The starting design is a 78-residue minibinder modelled against the ATP-binding region of a bacterial multidrug resistance ABC transporter.

Target sequence: MLFSGDIESNLDFGQSQASPLDEQGMWEALDLAQAKPFVQEKEKGLKSEVAQSGTNFSGGQRQRLAIARALARKPEILIFDDSFSALDYKTDRILRKELAERTRDMTKLIVAQRISTIMDADQILVLDAGKVVGQGTHRELLANNAVYQEIAYSQLSKEELENGK

Starting binder sequence: MKEYFKKILPKNLAVIEPERFSKDPEEYRTINLGDIKPFLPKEDREILDKYLTGDPSVKMDIEDGVIAIWRVDEDDEQ

A model of the two together, with the target as the first chain:
């Protein structure tokens, strides 16, 4: 959870003294996470207040701050487990494009319940009861995987199913 | 991008598991890293193995469904 304090302290949480996060690094993390505009609009910027659990921010703002905090660690593995659900579609698309272009050294995994969230992924793992029962692109799985097909029929419109062909 | 094609390993991987999200909210849990580990690049599997066995050279942070896993130098292992 985001903790009470300011944006700067939340981004700097747990950073090593050997590799401290400077102000430029904080803004780069916010920019990549699509949080920079709303932080810049605040008079105090990085010193802006964060209430406990980030309750003074919208759900989408909290998600972007959590993503910025994760990016600030410069991780080898970054996993998004239902982490885009509060974002509008435009912000979601921009964020994922920026991640693909600007974090090529990171392994990124998006876990979602909705196919629309992950249908553009390079590879999709289909899990059923903790087992991987399919792997491929959206088009491959829609053509060849019965579990994925059942999910797609329950979630996608007829138009979306035809466009995935 | 050219340097990364040598292994043909995905860097933008996705998982769809609809039953996880239809469960009672009190039963919600993060994805099981053991279930996906075999499908990750070799270097990532080694990092996860260290984390799962409690090796202090690997750290993890969870915040609002965002999981970051990173290596630390010897000074930060404590």
């Amino acid at each position: 959870m985001l903790f009470s304090g300011d944006i700067e302290s939340n981004l700097d949480f747990g950073q090593s003294q050997a590799s401290p996060l400077d102000e430029q690094g904080m803004w780069e993390a916010l920019d990549l996470a699509q949080a920079k505009p709303f932080v810049q609009e605040k008079e105090k910027g990085l010193k802006s207040e964060v209430a406990q659990s980030g309750t003074n921010f919208s759900g989408g703002q909290r998600q972007r701050l959590a993503i910025a905090r994760a990016l600030a660690r410069k991780p080898e593995i970054l996993i998004f487990d239902d982490s885009f659900s509060a974002l509008d579609y435009k912000t979601d698309r921009i964020l994922r494009k920026e991640l693909a272009e600007r974090t090529r050294d990171m392994t990124k995994l998006i876990v979602a319940q909705r196919i629309s969230t992950i249908m553009d992924a390079d590879q999709i793992l289909v899990l059923d009861a903790g087992k991987v029962v399919g792997q491929g692109t959206h088009r491959e799985l829609l053509a060849n995987n019965a579990v994925y097909q059942e999910i797609a029929y329950s979630q996608l419109s007829k138009e979306e199913l035809e466009n995935g062909k | 991008m050219k340097e990364y094609f040598k292994k043909i390993l995905p860097k933008n991987l996705a998982v769809i598991e609809p039953e996880r999200f239809s469960k009672d909210p009190e039963e919600y849990r993060t994805i099981n890293l053991g279930d996906i580990k075999p499908f990750l690049p070799k270097e990532d599997r080694e990092i996860l193995d260290k984390y799962l066995t409690g090796d202090p050279s690997v750290k993890m942070d969870i915040e609002d469904g965002v999981i970051a896993i990173w290596r630390v130098d010897e000074d930060d292992e404590q």

The binder's first strand, around Leu13 to Ile16, forms backbone hydrogen bonds with target Lys108 to Ala112 on one side and Gln123 to Leu127 on the other. Its third strand pairs with target Glu76 to Asp81, its second runs past target Arg69, and two helices cover the paired strands. All structures and binding outcomes here are predictions, with no experimental affinity data behind them. The starting design serves as the current lead.

Within the binder, Asp61Thr and Glu63Lys together sharply decrease predicted affinity. Asp61 forms a salt bridge with target Arg69, while Glu63 hydrogen-bonds to the backbone of target Met1 and Leu2. Thr61 makes no lasting contact, Lys63 only grazes the area, and the binder moves on the target. Removing both acids and putting a positive charge near Arg69 probably accounts for the loss.

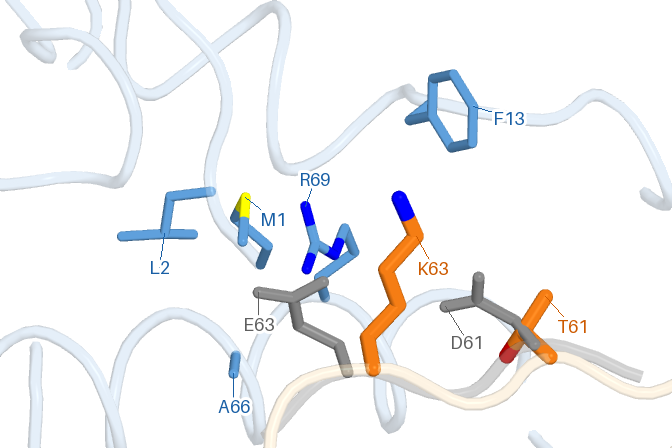
Glu63Lys and Asp61Thr near target Met1, Leu2 and Arg69, with old side chains gray, new ones orange and target residues blue. In every panel, a dashed line is a polar contact in that particular model; only those that persist from model to model count as bonds in the text.

For the Phe21His, Asp64Trp mutant, we'd expect binding on par with the current lead's. Binder Phe21 rests against target Asp82, Ala112 and Gln113, contacts that histidine gives up. Trp64, like the aspartate before it, only brushes target Arg62, Ala66 and Ser83, so its large ring finds little to bury.

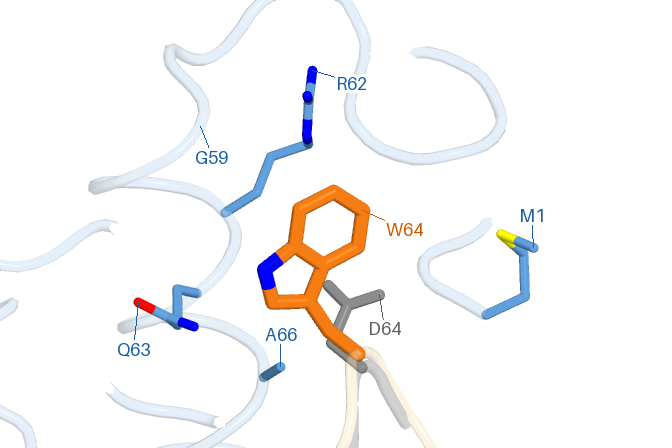
Asp64Trp with target Arg62, Gln63 and Ala66.

Where Phe21Arg and Thr30Asn are made, modelled affinity is preserved. Arg21 also drops the phenylalanine's contacts, and Asn30 loses the threonine's faint touch on target Asp81. Neither original side chain seems essential in this design.

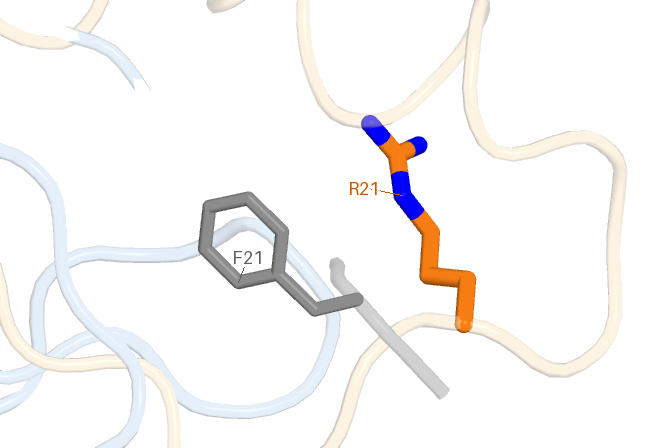
Phe21Arg, with the old binder laid onto the new pose and no target residue close enough to draw.

The replacements Phe21Ile and Phe39Leu leave predicted affinity essentially unaltered. Ile21 has no persistent target partner. On the binder's second helix, Phe39 touches target Leu125 and Val132, whereas leucine reaches only Leu125. A smaller hydrophobic group appears adequate there.

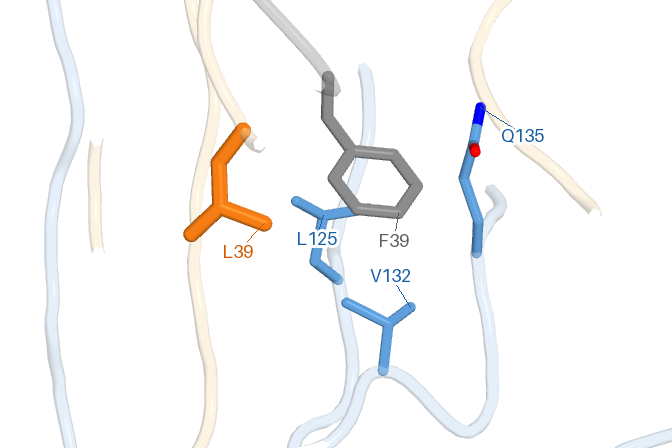
Phe39Leu with target Leu125, Val132 and Gln135.

With Glu17Asp and Glu19Tyr, binding is expected to match the current lead's. The shorter acid at binder position 17 still lies against target Leu127. Tyr19 removes a like-charge pairing between Glu19 and target Asp128 but gains no contact. That repulsion may cost little in a loop that can move.

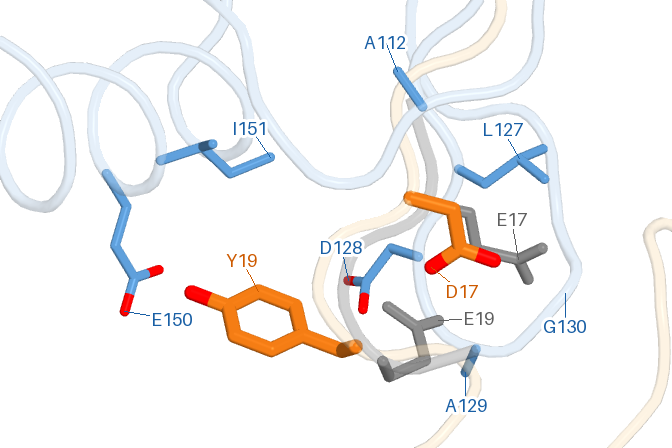
Glu17Asp and Glu19Tyr near target Leu127, Asp128 and Ile151.

When Val15Thr and Ile62Pro are introduced, computed affinity slips. Binder Val15 sits among target Leu109, Val111, Leu125 and Leu127. Threonine keeps the backbone hydrogen bonds but loses Leu109 and Val111, plausibly because its hydroxyl suits these greasy surroundings poorly. Ile62 hardly meets the target, yet proline could disturb the binder's second strand, so either replacement may be responsible.

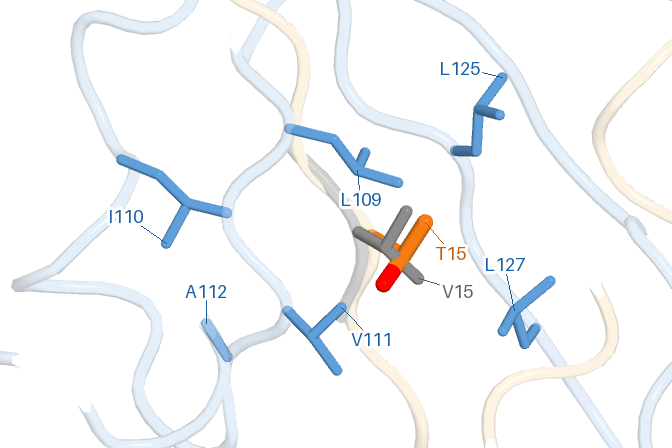
Val15Thr among target Leu109, Val111, Leu125 and Leu127.

The Ile16Phe and Asp35Gln changes increase the binder's predicted affinity. Phe16 keeps the strand's hydrogen bonds and the isoleucine's contacts with target Gln113, Arg114, Ile115, Tyr148 and Ile151, while exchanging Val126 for Ile118. The ring may fill this largely hydrophobic pocket better. On the second helix, Asp35 touches only target Gly130, but the longer Gln35 also reaches Lys131 and hydrogen-bonds to the Val132 backbone. Either could supply the gain, and both carry forward in what is now the current lead.

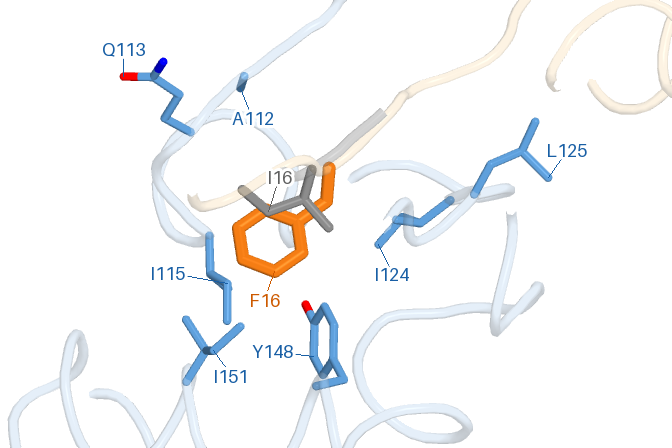
Ile16Phe with target Gln113, Ile115, Tyr148 and Ile151.

For Gln35Asp with Arg71Asn, we'd expect weaker binding than the current lead's. Back as aspartate, binder position 35 loses the hydrogen bond to target Val132 and only skims that segment. Asn71 retains the backbone bond to target Glu76 but cannot form the salt bridge Arg71 makes in this lead. The result fits a useful role for Gln35 without separating it from the lost charge pair.

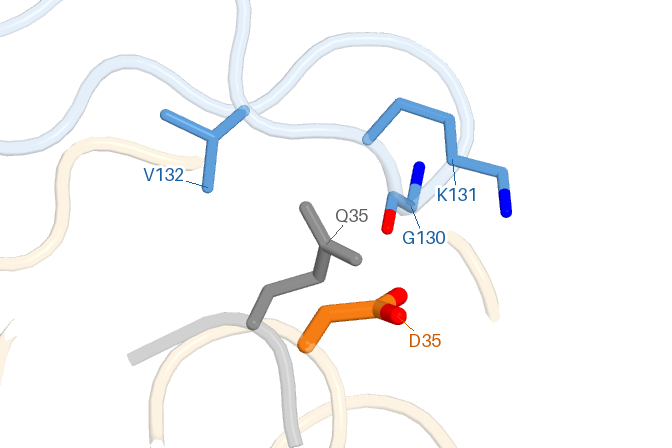
Gln35Asp beside target Gly130, Lys131 and Val132.

Where Val15Gly and Glu63Gln are made, predicted affinity falls. Gly15 loses both the valine's contacts with target Val111 and Leu127 and its backbone bonds to Ile110 and Ala112. The binder settles differently, and its Phe16 leaves target Gln113 and Arg114. Gln63 still bonds to the target's first residues but lacks the salt bridge that Glu63 makes with Arg69 in the current lead. A loosened strand and a missing charge may both matter.

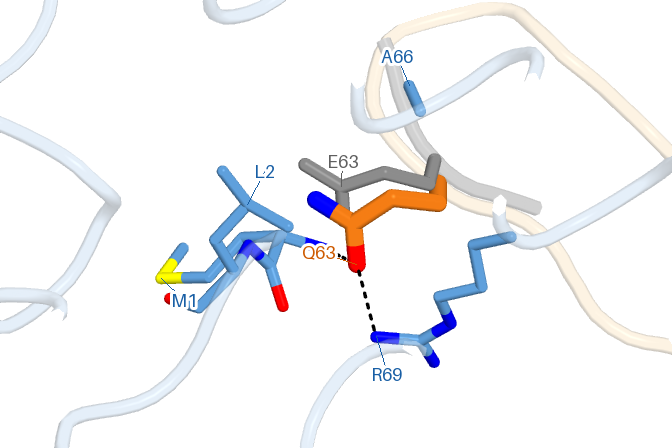
Glu63Gln with target Met1, Leu2, Ala66 and Arg69.

Within the binder, Lys7Met and Phe21Asn decrease modelled affinity. Position 7 has no regular target contact in either form. In the current lead, Phe21 lies against target Ala129 and Gly130, which asparagine abandons, and binder Gln35 also loses Gly130. Earlier replacements at 21 were tolerated, so the ring may matter more in its new setting, though an indirect effect of Met7 remains possible.

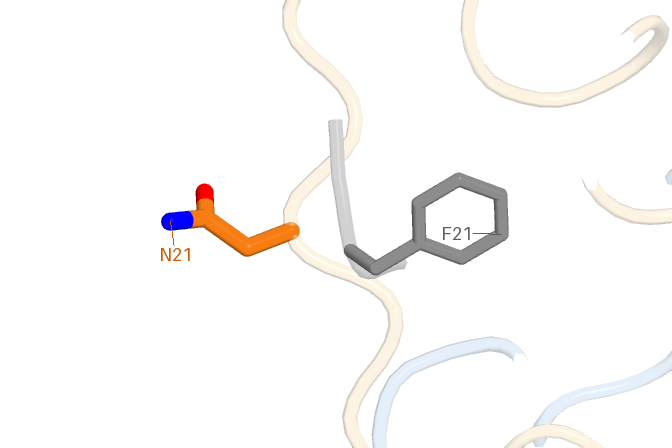
Phe21Asn, with the old binder laid onto the new pose and no target residue near enough to show.

The Lys11Arg, Phe16Met mutant is expected to bind more weakly than the current lead. Arg11 keeps the backbone bond to target Lys108 and adds contacts with Met106 and Thr107. Met16 touches the same target residues as Phe16. The contacts do not explain the decline, although a flexible methionine may fill the pocket less snugly than a rigid ring.

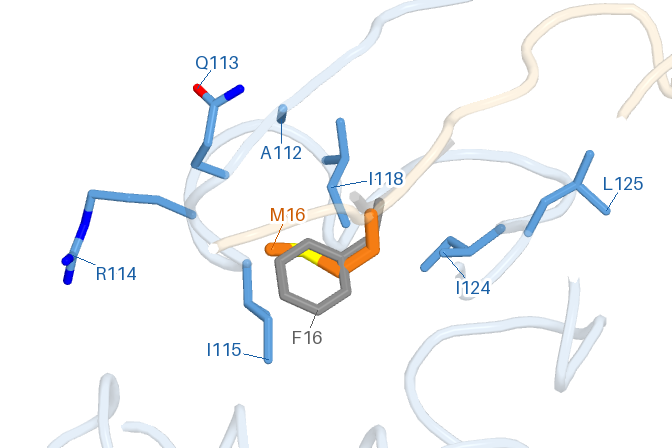
Phe16Met with target Gln113, Arg114, Ile115 and Ile118.

With Leu13Trp and Pro18Ile in place, computed affinity holds steady. Trp13 keeps the leucine's backbone bonds and its contacts with target Leu109, Gln123 and Leu125. Binder Pro18 touches only target Ile151, while isoleucine adds Val126, Asp128 and a backbone bond to Leu127. Losses elsewhere, including the contact between binder Phe16 and target Ile118, may offset these additions. The current lead stays.

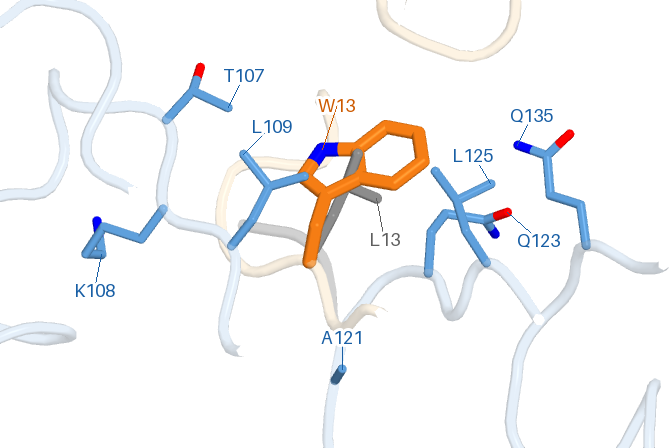
Leu13Trp with target Leu109, Gln123 and Leu125.

Making Phe16Ser and Ile47Val greatly decreases predicted affinity. The small, polar Ser16 gives up the pocket contacts and the backbone bonds to target Leu125 and Leu127, and the binder is displaced. On the third helix, Val47 keeps target Ile77 but loses Glu76. The emptied pocket is the likelier cause, given the modest change at 47.

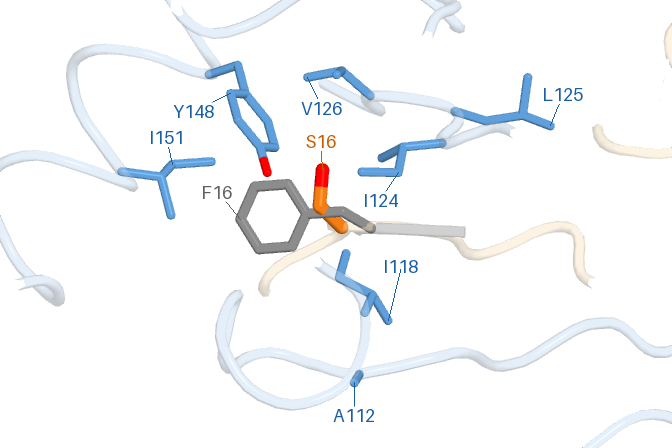
Phe16Ser with target Ile118, Leu125, Tyr148 and Ile151.

For Glu3Ser with Leu48Gln, we'd expect far weaker binding than the current lead's. Binder position 3 makes no consistent target contact either way. Leu48 leans on target Ile77, and glutamine does not. That contact also vanished in the Phe21Ile, Phe39Leu mutant without harm, so it hardly explains so large a drop. A polar residue here may instead unsettle the binder's own hydrophobic packing.

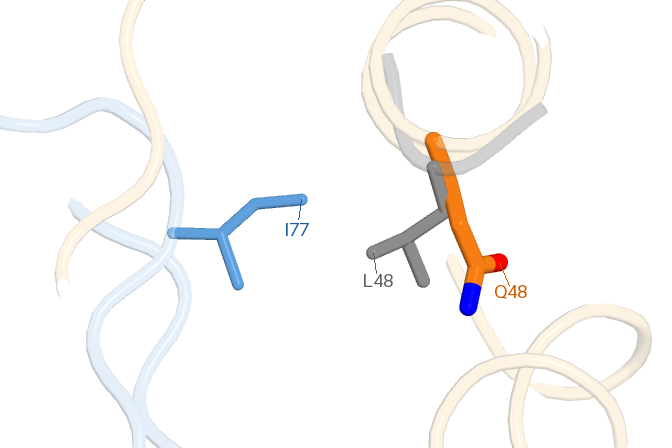
Leu48Gln beside target Ile77.

Where Lys11His and Glu63Arg are made, modelled affinity drops. His11 preserves the backbone bond to target Lys108. Arg63 loses the glutamate's hydrogen bonds to target Met1 and Leu2 and turns the salt bridge with Arg69 into a meeting of like charges. Lysine, glutamine and arginine at 63 all appear in poorer mutants, which suggests a preference for an acid, though none was tested alone.

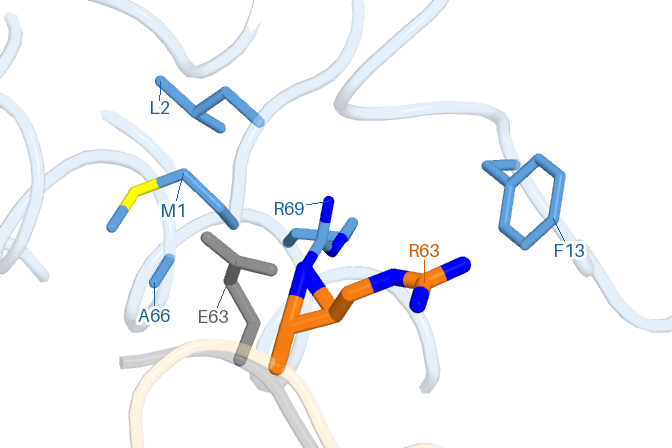
Glu63Arg with target Met1, Leu2 and Arg69.

The Val15Ile and Asn32Met replacements raise the binder's predicted affinity. Ile15 keeps the valine's backbone bonds and its contacts with target Val111 and Leu127. Met32, on the second helix, touches Leu127 as the asparagine did, and binder Glu17 gains contacts with target Val111 and Gln113 while nearing the like-charged Asp81. With the partners of 15 and 32 unchanged, the benefit may come from more nonpolar surface around Leu127, but it cannot be assigned to either replacement. Both carry forward.

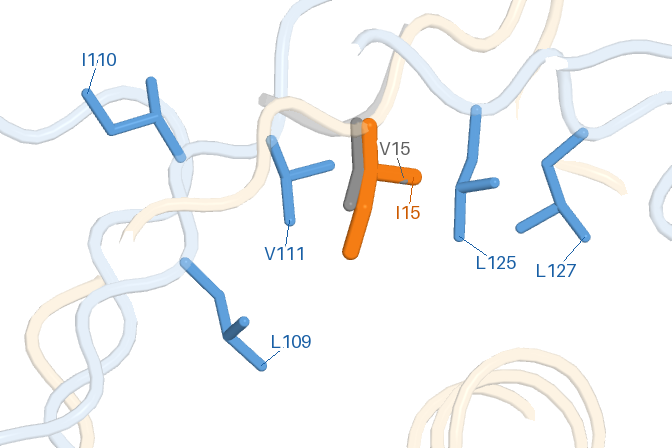
Val15Ile among target Leu109, Val111, Leu125 and Leu127.

This last mutant is the best design overall. It carries Val15Ile, Ile16Phe, Asn32Met and Asp35Gln, has a confidently modelled interface, and is predicted to bind far better than the starting design.

Final binder sequence: MKEYFKKILPKNLAIFEPERFSKDPEEYRTIMLGQIKPFLPKEDREILDKYLTGDPSVKMDIEDGVIAIWRVDEDDEQ

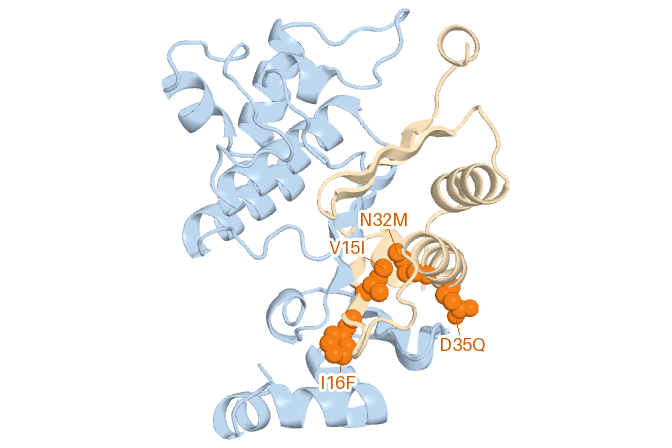
The whole final complex, with the target pale blue, the binder pale orange and the side chains that differ from the start as orange spheres.

Against this target, the predictions favor a binder whose first and third strands pair with the target's backbone and whose nonpolar side chains cover the neighboring hydrophobic surface. Because replacements came in pairs, preferences at single positions are inferences. Binder position 16 does best with a large hydrophobic ring in the pocket lined by target Ile115, Ile118, Tyr148 and Ile151. Position 15 suits a branched nonpolar residue against target Val111 and Leu127, with methionine at 32 alongside. Glutamine at 35 reaches the target's Val132 backbone, and acids at 61 and 63 complement target Arg69. Leu48 is worth keeping, as are Phe21 and Arg71 once Phe16 and Gln35 are present.

The predictions disfavor small or polar residues at binder positions 15 and 16, a polar residue at 48, and positive charge facing target Arg69. Positions 13, 17 to 19, 30, 39 and 64 tolerate the replacements tried, with no predicted gain.